Residue replacements in a minibinder against a Paramuricea clavata TNF ligand superfamily protein

The target is tumor necrosis factor ligand superfamily member 10-like isoform X2 from Paramuricea clavata, possibly a single domain of it.

Target sequence: MIFLRSIVISPKVTWKAQYRSGKMYYNNGYLTVGIDGVYFVYCQMFYYDGTSSYIGYEVYLDGKKILKAVHSIVSKNRKYETQYTSGIFEISKGQRISVESPFSKYYYFNETLSFFGAFMLHEKPT

Starting binder sequence: SILEEFKKMGFPFIFLELEADDDDDDDDDDDDDDALAEAREIARAQRRNLLREMARLREYFARRR

All structures and all changes in binding described here are computed predictions rather than measurements.

The first round, p.Leu57Met, leaves predicted affinity essentially unchanged. In the binder's second helix, Leu57 rests against target Phe40, whereas methionine reaches target Ile88 and Leu121, apparently trading one hydrophobic contact for others. A salt bridge between binder Asp32 and target Lys79 also disappears. The starting design is kept.

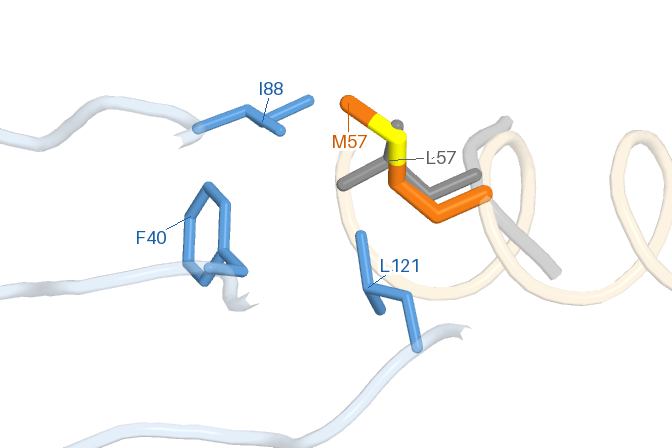
p.Leu57Met near target Phe40, Ile88 and Leu121, with the old side chain gray, the new one orange and target residues blue. Dashes in these pictures mark polar contacts in a single prediction; the description keeps to bonds found in a majority of the models.

With p.Phe11Leu + p.Asp21Tyr + p.Asp24Gln in round 2, the binder is predicted to bind about as tightly as before. At loop position 11, the smaller leucine retains target Phe119 but loses Met120 and Leu121. Tyr21 gains a contact with target Leu4, while Gln24 only grazes target Phe3, which Asp24 lay against. Gains and losses may offset each other.

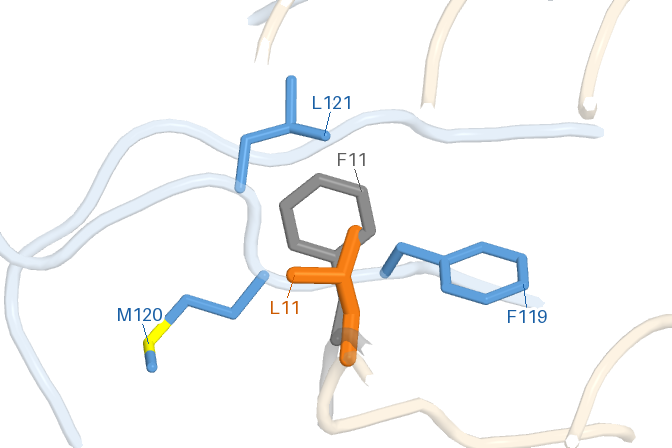
p.Phe11Leu with target Phe119, Met120 and Leu121.

Round 3 tests p.Phe6Tyr, and predicted affinity holds steady. Phe6, in the binder's first helix, touches target Tyr42 and Phe119, but the more polar tyrosine finds no consistent partner. That this costs so little suggests the original contacts are not critical.

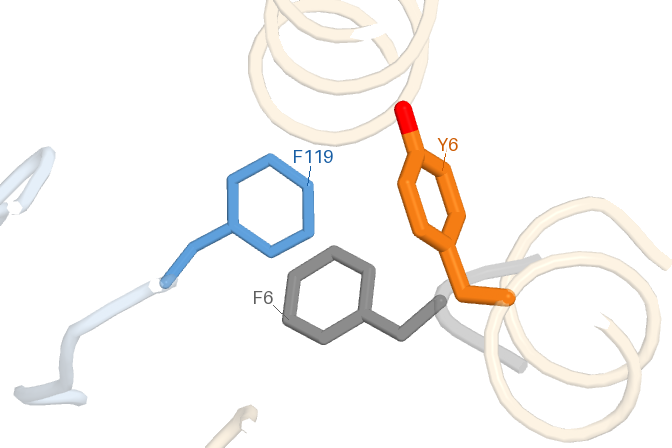
p.Phe6Tyr near target Phe119, with the old binder superimposed on the new pose.

Predicted affinity decreases with p.Pro12Val in round 4. Pro12 lies just before the binder's strand and makes a backbone hydrogen bond with target Met120. The valine variant cannot be placed reliably, so its contacts are unknown. Proline's ring may help by shaping the backbone as it enters the strand.

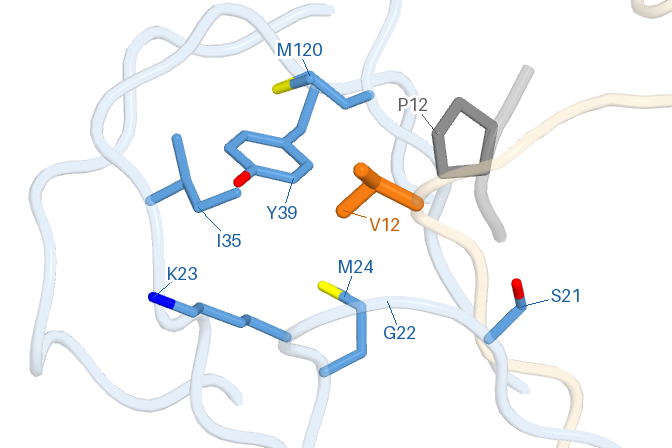
p.Pro12Val with nearby target residues including Met24, Tyr39 and Met120.

Round 5 combines p.Glu19Arg + p.Leu36Val + p.Leu50Lys, with no appreciable change in predicted affinity. The binder shifts on the target. Arg19 keeps the backbone bond to target Thr14 and the contact with Trp15, but loses glutamate's additional hydrogen bond to Thr14. In the second helix, Val36 exchanges target Phe46 and Tyr80 for Phe3, and the charged Lys50 retains target Tyr84 but leaves Phe40 and Phe115. The contacts do not explain why these losses are tolerated.

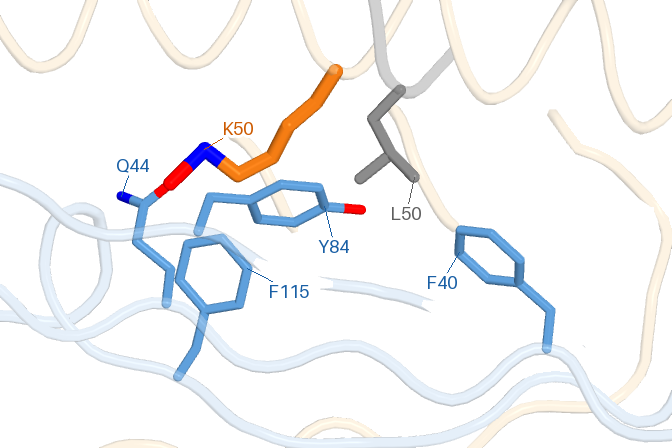
p.Leu50Lys with target Phe40, Gln44, Tyr84 and Phe115.

In round 6, p.Gln46Glu makes little difference to predicted affinity. Gln46, in the binder's second helix, lies against target Thr82, while the similarly sized but charged glutamate only brushes Thr82 and Gln44. The salt bridge from binder Asp32 is absent, as in rounds 1, 2 and 5, so it seems dispensable. The starting design remains the best design so far.

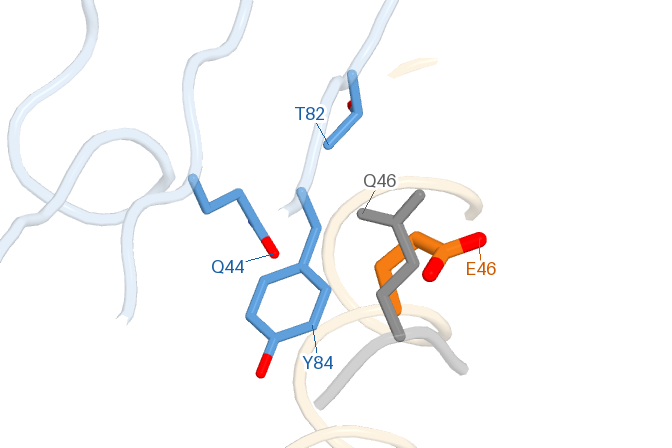
p.Gln46Glu with target Gln44, Thr82 and Tyr84.

The round 7 variant, p.Leu16Phe + p.Asp21Glu + p.Gln46Arg, is predicted to bind far more weakly, and its placement is uncertain. In the binder's strand, Leu16 sits among target Trp15, Ala17, Tyr26 and Phe116 and makes a backbone hydrogen bond with Phe116. Asp21 and Gln46 have much sparser contacts. Crowding at position 16 is plausible, but this round cannot separate the three replacements.

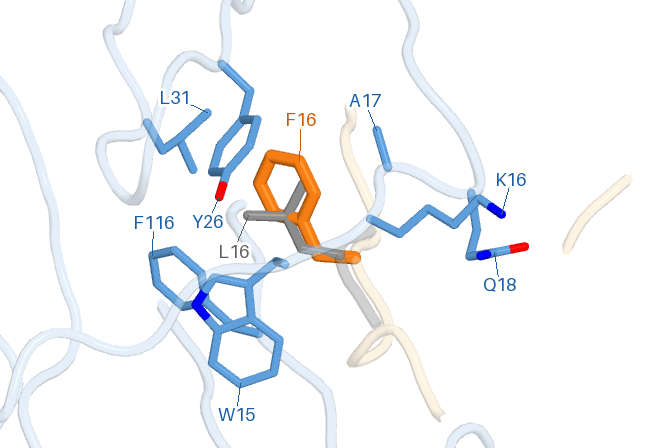
p.Leu16Phe with surrounding target residues including Trp15, Ala17, Tyr26 and Phe116.

For p.Phe13Leu + p.Phe15Gln + p.Glu19Met in round 8, predicted affinity stays about level. The binder's strand appears to slide by two residues. Leu13 leaves target Ser21 and Phe119 and takes over Phe15's backbone bonds to target Gln18 and Tyr19. Gln15 now bonds to the backbones of target Lys16 and Glu111, and Met19 leaves target Thr14 and Trp15. Because strand pairing uses backbone atoms, a new register can plausibly substitute for the old, which makes individual side chains hard to judge here.

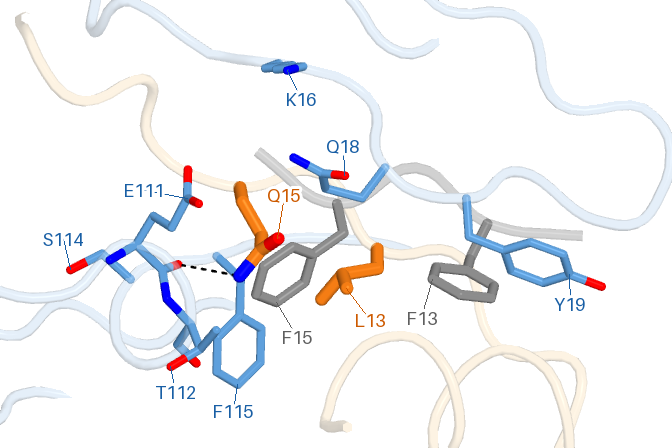
p.Phe15Gln and p.Phe13Leu near target Lys16, Gln18, Tyr19, Glu111 and Phe115, with the old binder superimposed on the new pose.

Round 9, p.Leu18Ala, is roughly neutral for predicted affinity. Just beyond the binder's strand, alanine preserves leucine's contacts with target Trp15 and Ser114, including the backbone bond to Ser114, and gives up only Phe109. A large side chain seems unnecessary here.

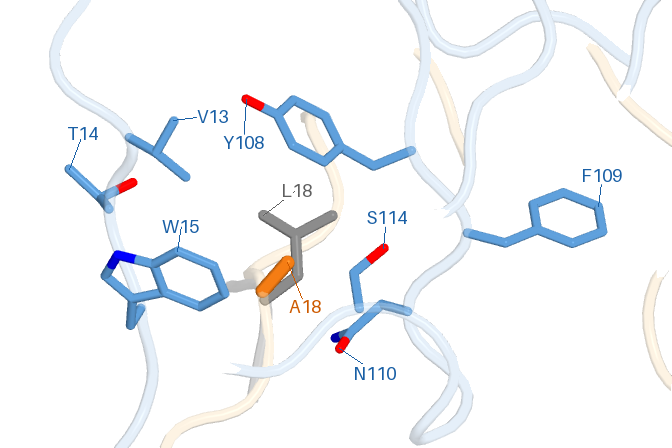
p.Leu18Ala with target residues including Trp15, Phe109 and Ser114.

Round 10 tests p.Leu16Phe alone, and predicted affinity decreases sharply. Again no dependable binding arrangement emerges, so this replacement is sufficient to produce a loss like that of round 7. The space bounded by target Trp15, Ala17, Tyr26 and Phe116 probably fits a branched leucine but not a larger, rigid ring.

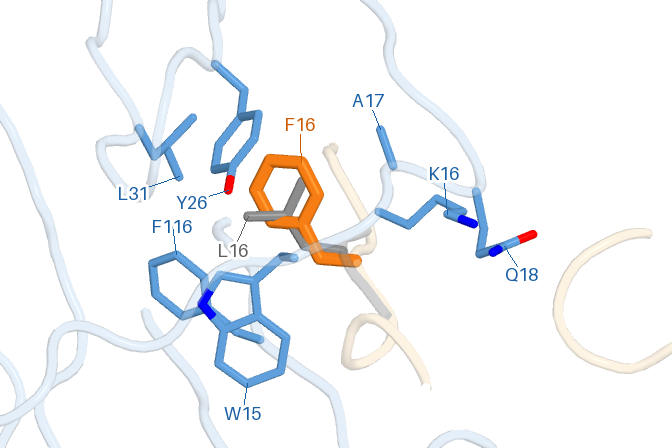
p.Leu16Phe with target residues including Trp15, Ala17, Tyr26 and Phe116.

With p.Lys7Gln in round 11, predicted affinity increases. Lys7, in the binder's first helix, leans on target Tyr19. Glutamine keeps that contact and adds a hydrogen bond to the backbone of target Arg20, and its neutral amide may suit this spot beside an arginine better than a positive charge. Binder Glu4 and Phe15 also gain contacts with target Tyr19, while binder Leu18 loses target Phe109. This variant becomes the best design so far, and Gln7 is carried forward.

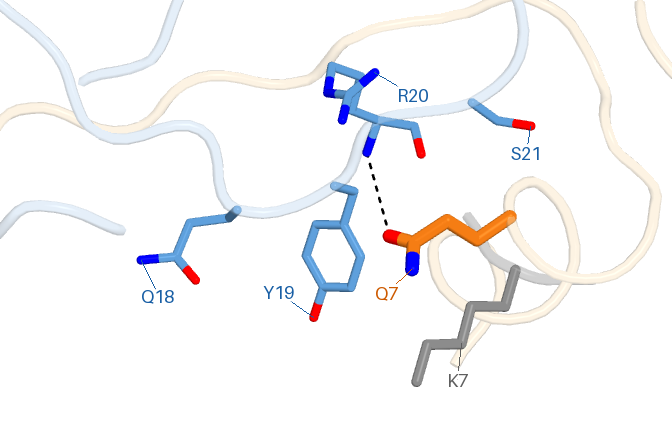
p.Lys7Gln with target Gln18, Tyr19, Arg20 and Ser21, with the old binder superimposed on the new pose.

Round 12 introduces p.Met54Ser, which is predicted to bind much more weakly than the best design so far. Met54 extends from the binder's second helix to target Tyr42 and Phe119. The short, polar serine reaches only Phe119, probably leaving this aromatic patch poorly covered. Binder Gln7 also loses its hydrogen bond to target Arg20, and binder Glu4 its contact with target Tyr19.

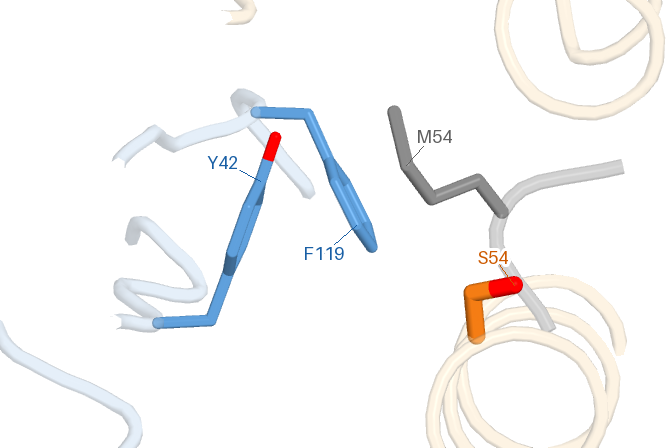
p.Met54Ser with target Tyr42 and Phe119.

At the same position, p.Met54Phe in round 13 brings a large decrease in predicted affinity. Phenylalanine touches target Phe40 and Phe119 but misses Tyr42, and the same Gln7 and Glu4 interactions vanish. Hydrophobicity alone is apparently not enough. Taken with serine, this suggests that methionine's length and flexibility let it fit while keeping the binder's first helix seated.

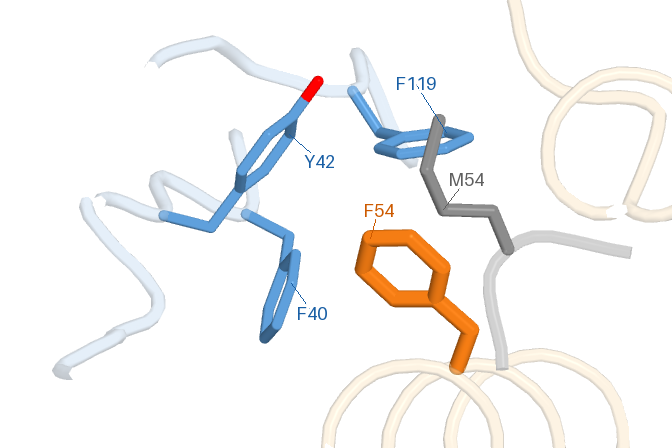
p.Met54Phe with target Phe40, Tyr42 and Phe119.

In round 14, the p.Leu16Tyr variant is predicted to bind far more weakly. It cannot be positioned with confidence on the target. Like phenylalanine, tyrosine is probably too bulky for leucine's niche beside target Trp15 and Phe116, and it adds a hydroxyl that would need a partner.

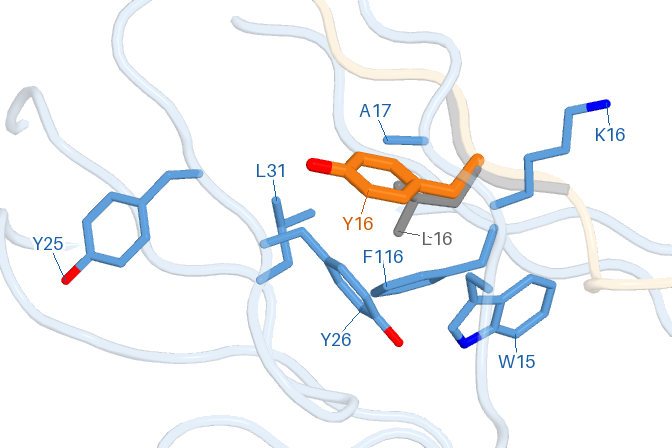
p.Leu16Tyr with target residues including Trp15, Ala17, Tyr26 and Phe116.

Round 15 applies p.Phe11Asn + p.Leu18Tyr + p.Ala43Asn, and predicted affinity decreases. Asn11 gives up the contact with target Phe119 and bonds to the backbone of target Met120. Tyr18 keeps target Trp15 but trades Tyr108 for Val13 and Phe109. In the second helix, Asn43 still bonds to target Gln44 and touches Leu113, but loses Phe46 and Thr82. The new polar groups may not repay the lost nonpolar contacts, although no single replacement can be blamed.

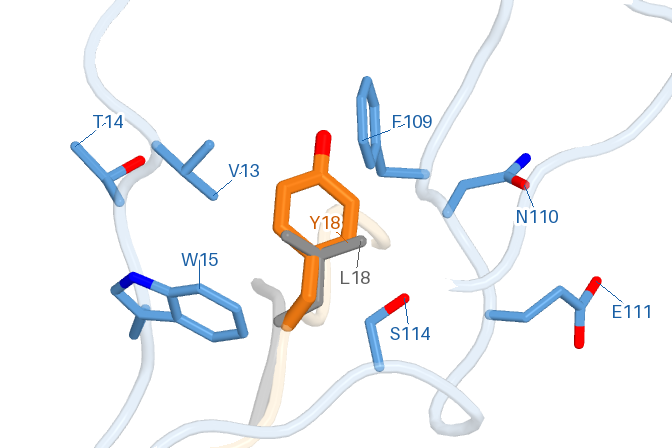
p.Leu18Tyr with target residues including Val13, Trp15, Phe109 and Ser114.

Predicted affinity decreases steeply in round 16, with p.Leu16Tyr + p.Leu36Phe + p.Arg40Val. Before replacement, binder Leu36 touches target Tyr80 and Phe109, and binder Arg40 touches target Phe46. The new contacts are unknown because the placement is unreliable. Tyr16 alone produces a similar loss, so little can be said about the two helix replacements except that they do not rescue it.

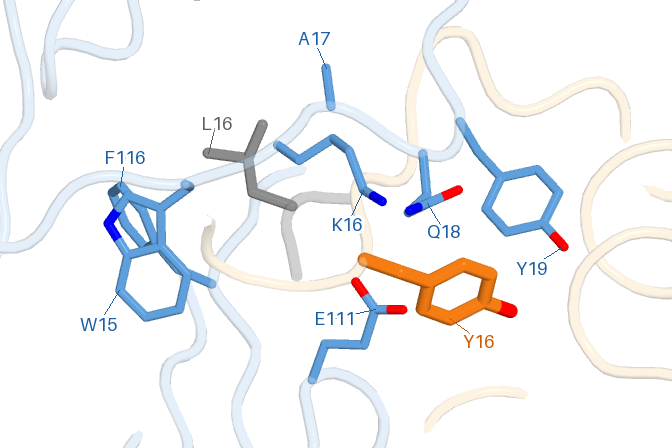
p.Leu16Tyr near target Trp15, Ala17 and Phe116, with the variant superimposed on the earlier design's pose.

The p.Phe15His variant of round 17 is predicted to bind more tightly. Histidine preserves this strand position's backbone bonds to target Gln18 and Tyr19 and its contacts with target Tyr19, Tyr42 and Phe115. It adds a hydrogen bond to Tyr42, while the backbone of binder Ile14 loses its own bond to that residue. A flat ring with polar nitrogens seems well suited to an aromatic site containing a hydroxyl. His15 joins Gln7 in the best design so far.

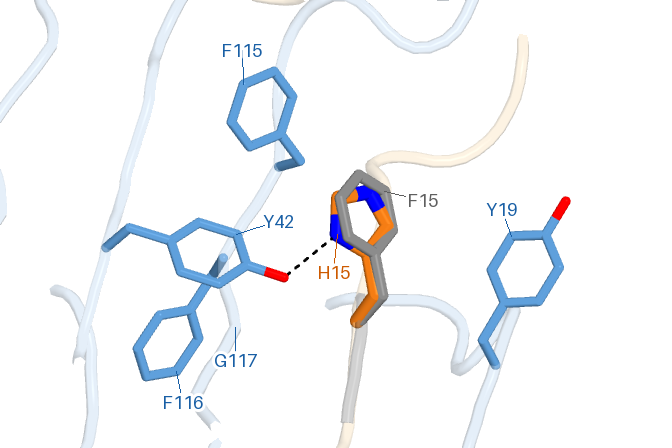
p.Phe15His with target Tyr19, Tyr42, Phe115, Phe116 and Gly117.

In round 18, p.Leu18Pro + p.Ala20Gly + p.Arg58His increases predicted affinity. Pro18 keeps leucine's contacts with target Trp15, Tyr108 and Ser114 but, lacking an amide hydrogen, loses the backbone bond to Ser114. Gly20 leaves target Asn110 and only skims Lys16. His58 lightly touches target Phe119, whereas Arg58 has no consistent contact. These contacts do not explain the gain. Proline and glycine may favor a useful loop shape, but none of the three is tested alone. All are retained.

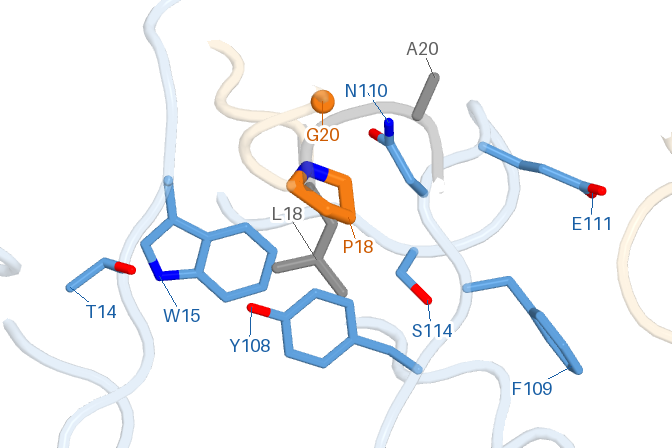
p.Leu18Pro and p.Ala20Gly with target residues including Trp15, Tyr108, Asn110 and Ser114.

The best design overall carries p.Lys7Gln + p.Phe15His + p.Leu18Pro + p.Ala20Gly + p.Arg58His. It is predicted to bind far more tightly than the starting design, with a confidently modelled interface.

Final binder sequence: SILEEFQKMGFPFIHLEPEGDDDDDDDDDDDDDDALAEAREIARAQRRNLLREMARLHEYFARRR

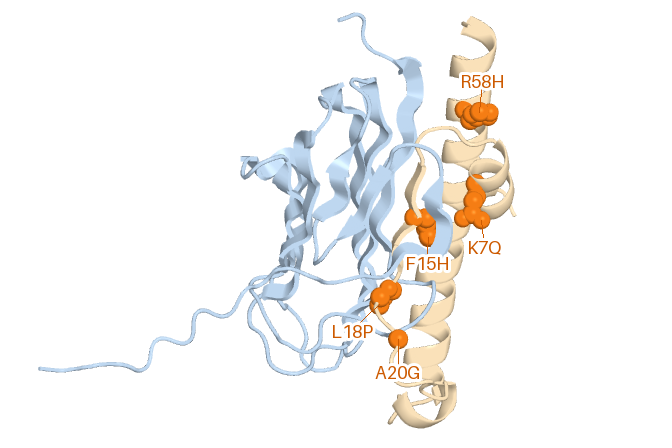
The final complex, with the target pale blue, the binder pale orange and side chains that differ from the start as orange spheres.

For this target, the predictions favor a binder whose strand, at positions 13 to 17, pairs with the target backbone at Lys16, Gln18, Tyr19, Ser21, Phe116 and Ala118, with helices covering the neighboring aromatic surface. They favor leucine at binder position 16, proline at 12 to lead into the strand, and a flexible methionine at 54 against target Tyr42 and Phe119. Predicted affinity benefits from polar groups that add a hydrogen bond while preserving existing contacts, namely glutamine at binder position 7 for the target Arg20 backbone and histidine at 15 for target Tyr42. Pro18, Gly20 and His58 are favored only as a set, and binder positions 6, 18, 46 and 57 each tolerate a single replacement. The predictions argue most strongly against aromatic rings at binder position 16 and serine or phenylalanine at 54, and also against valine at 12.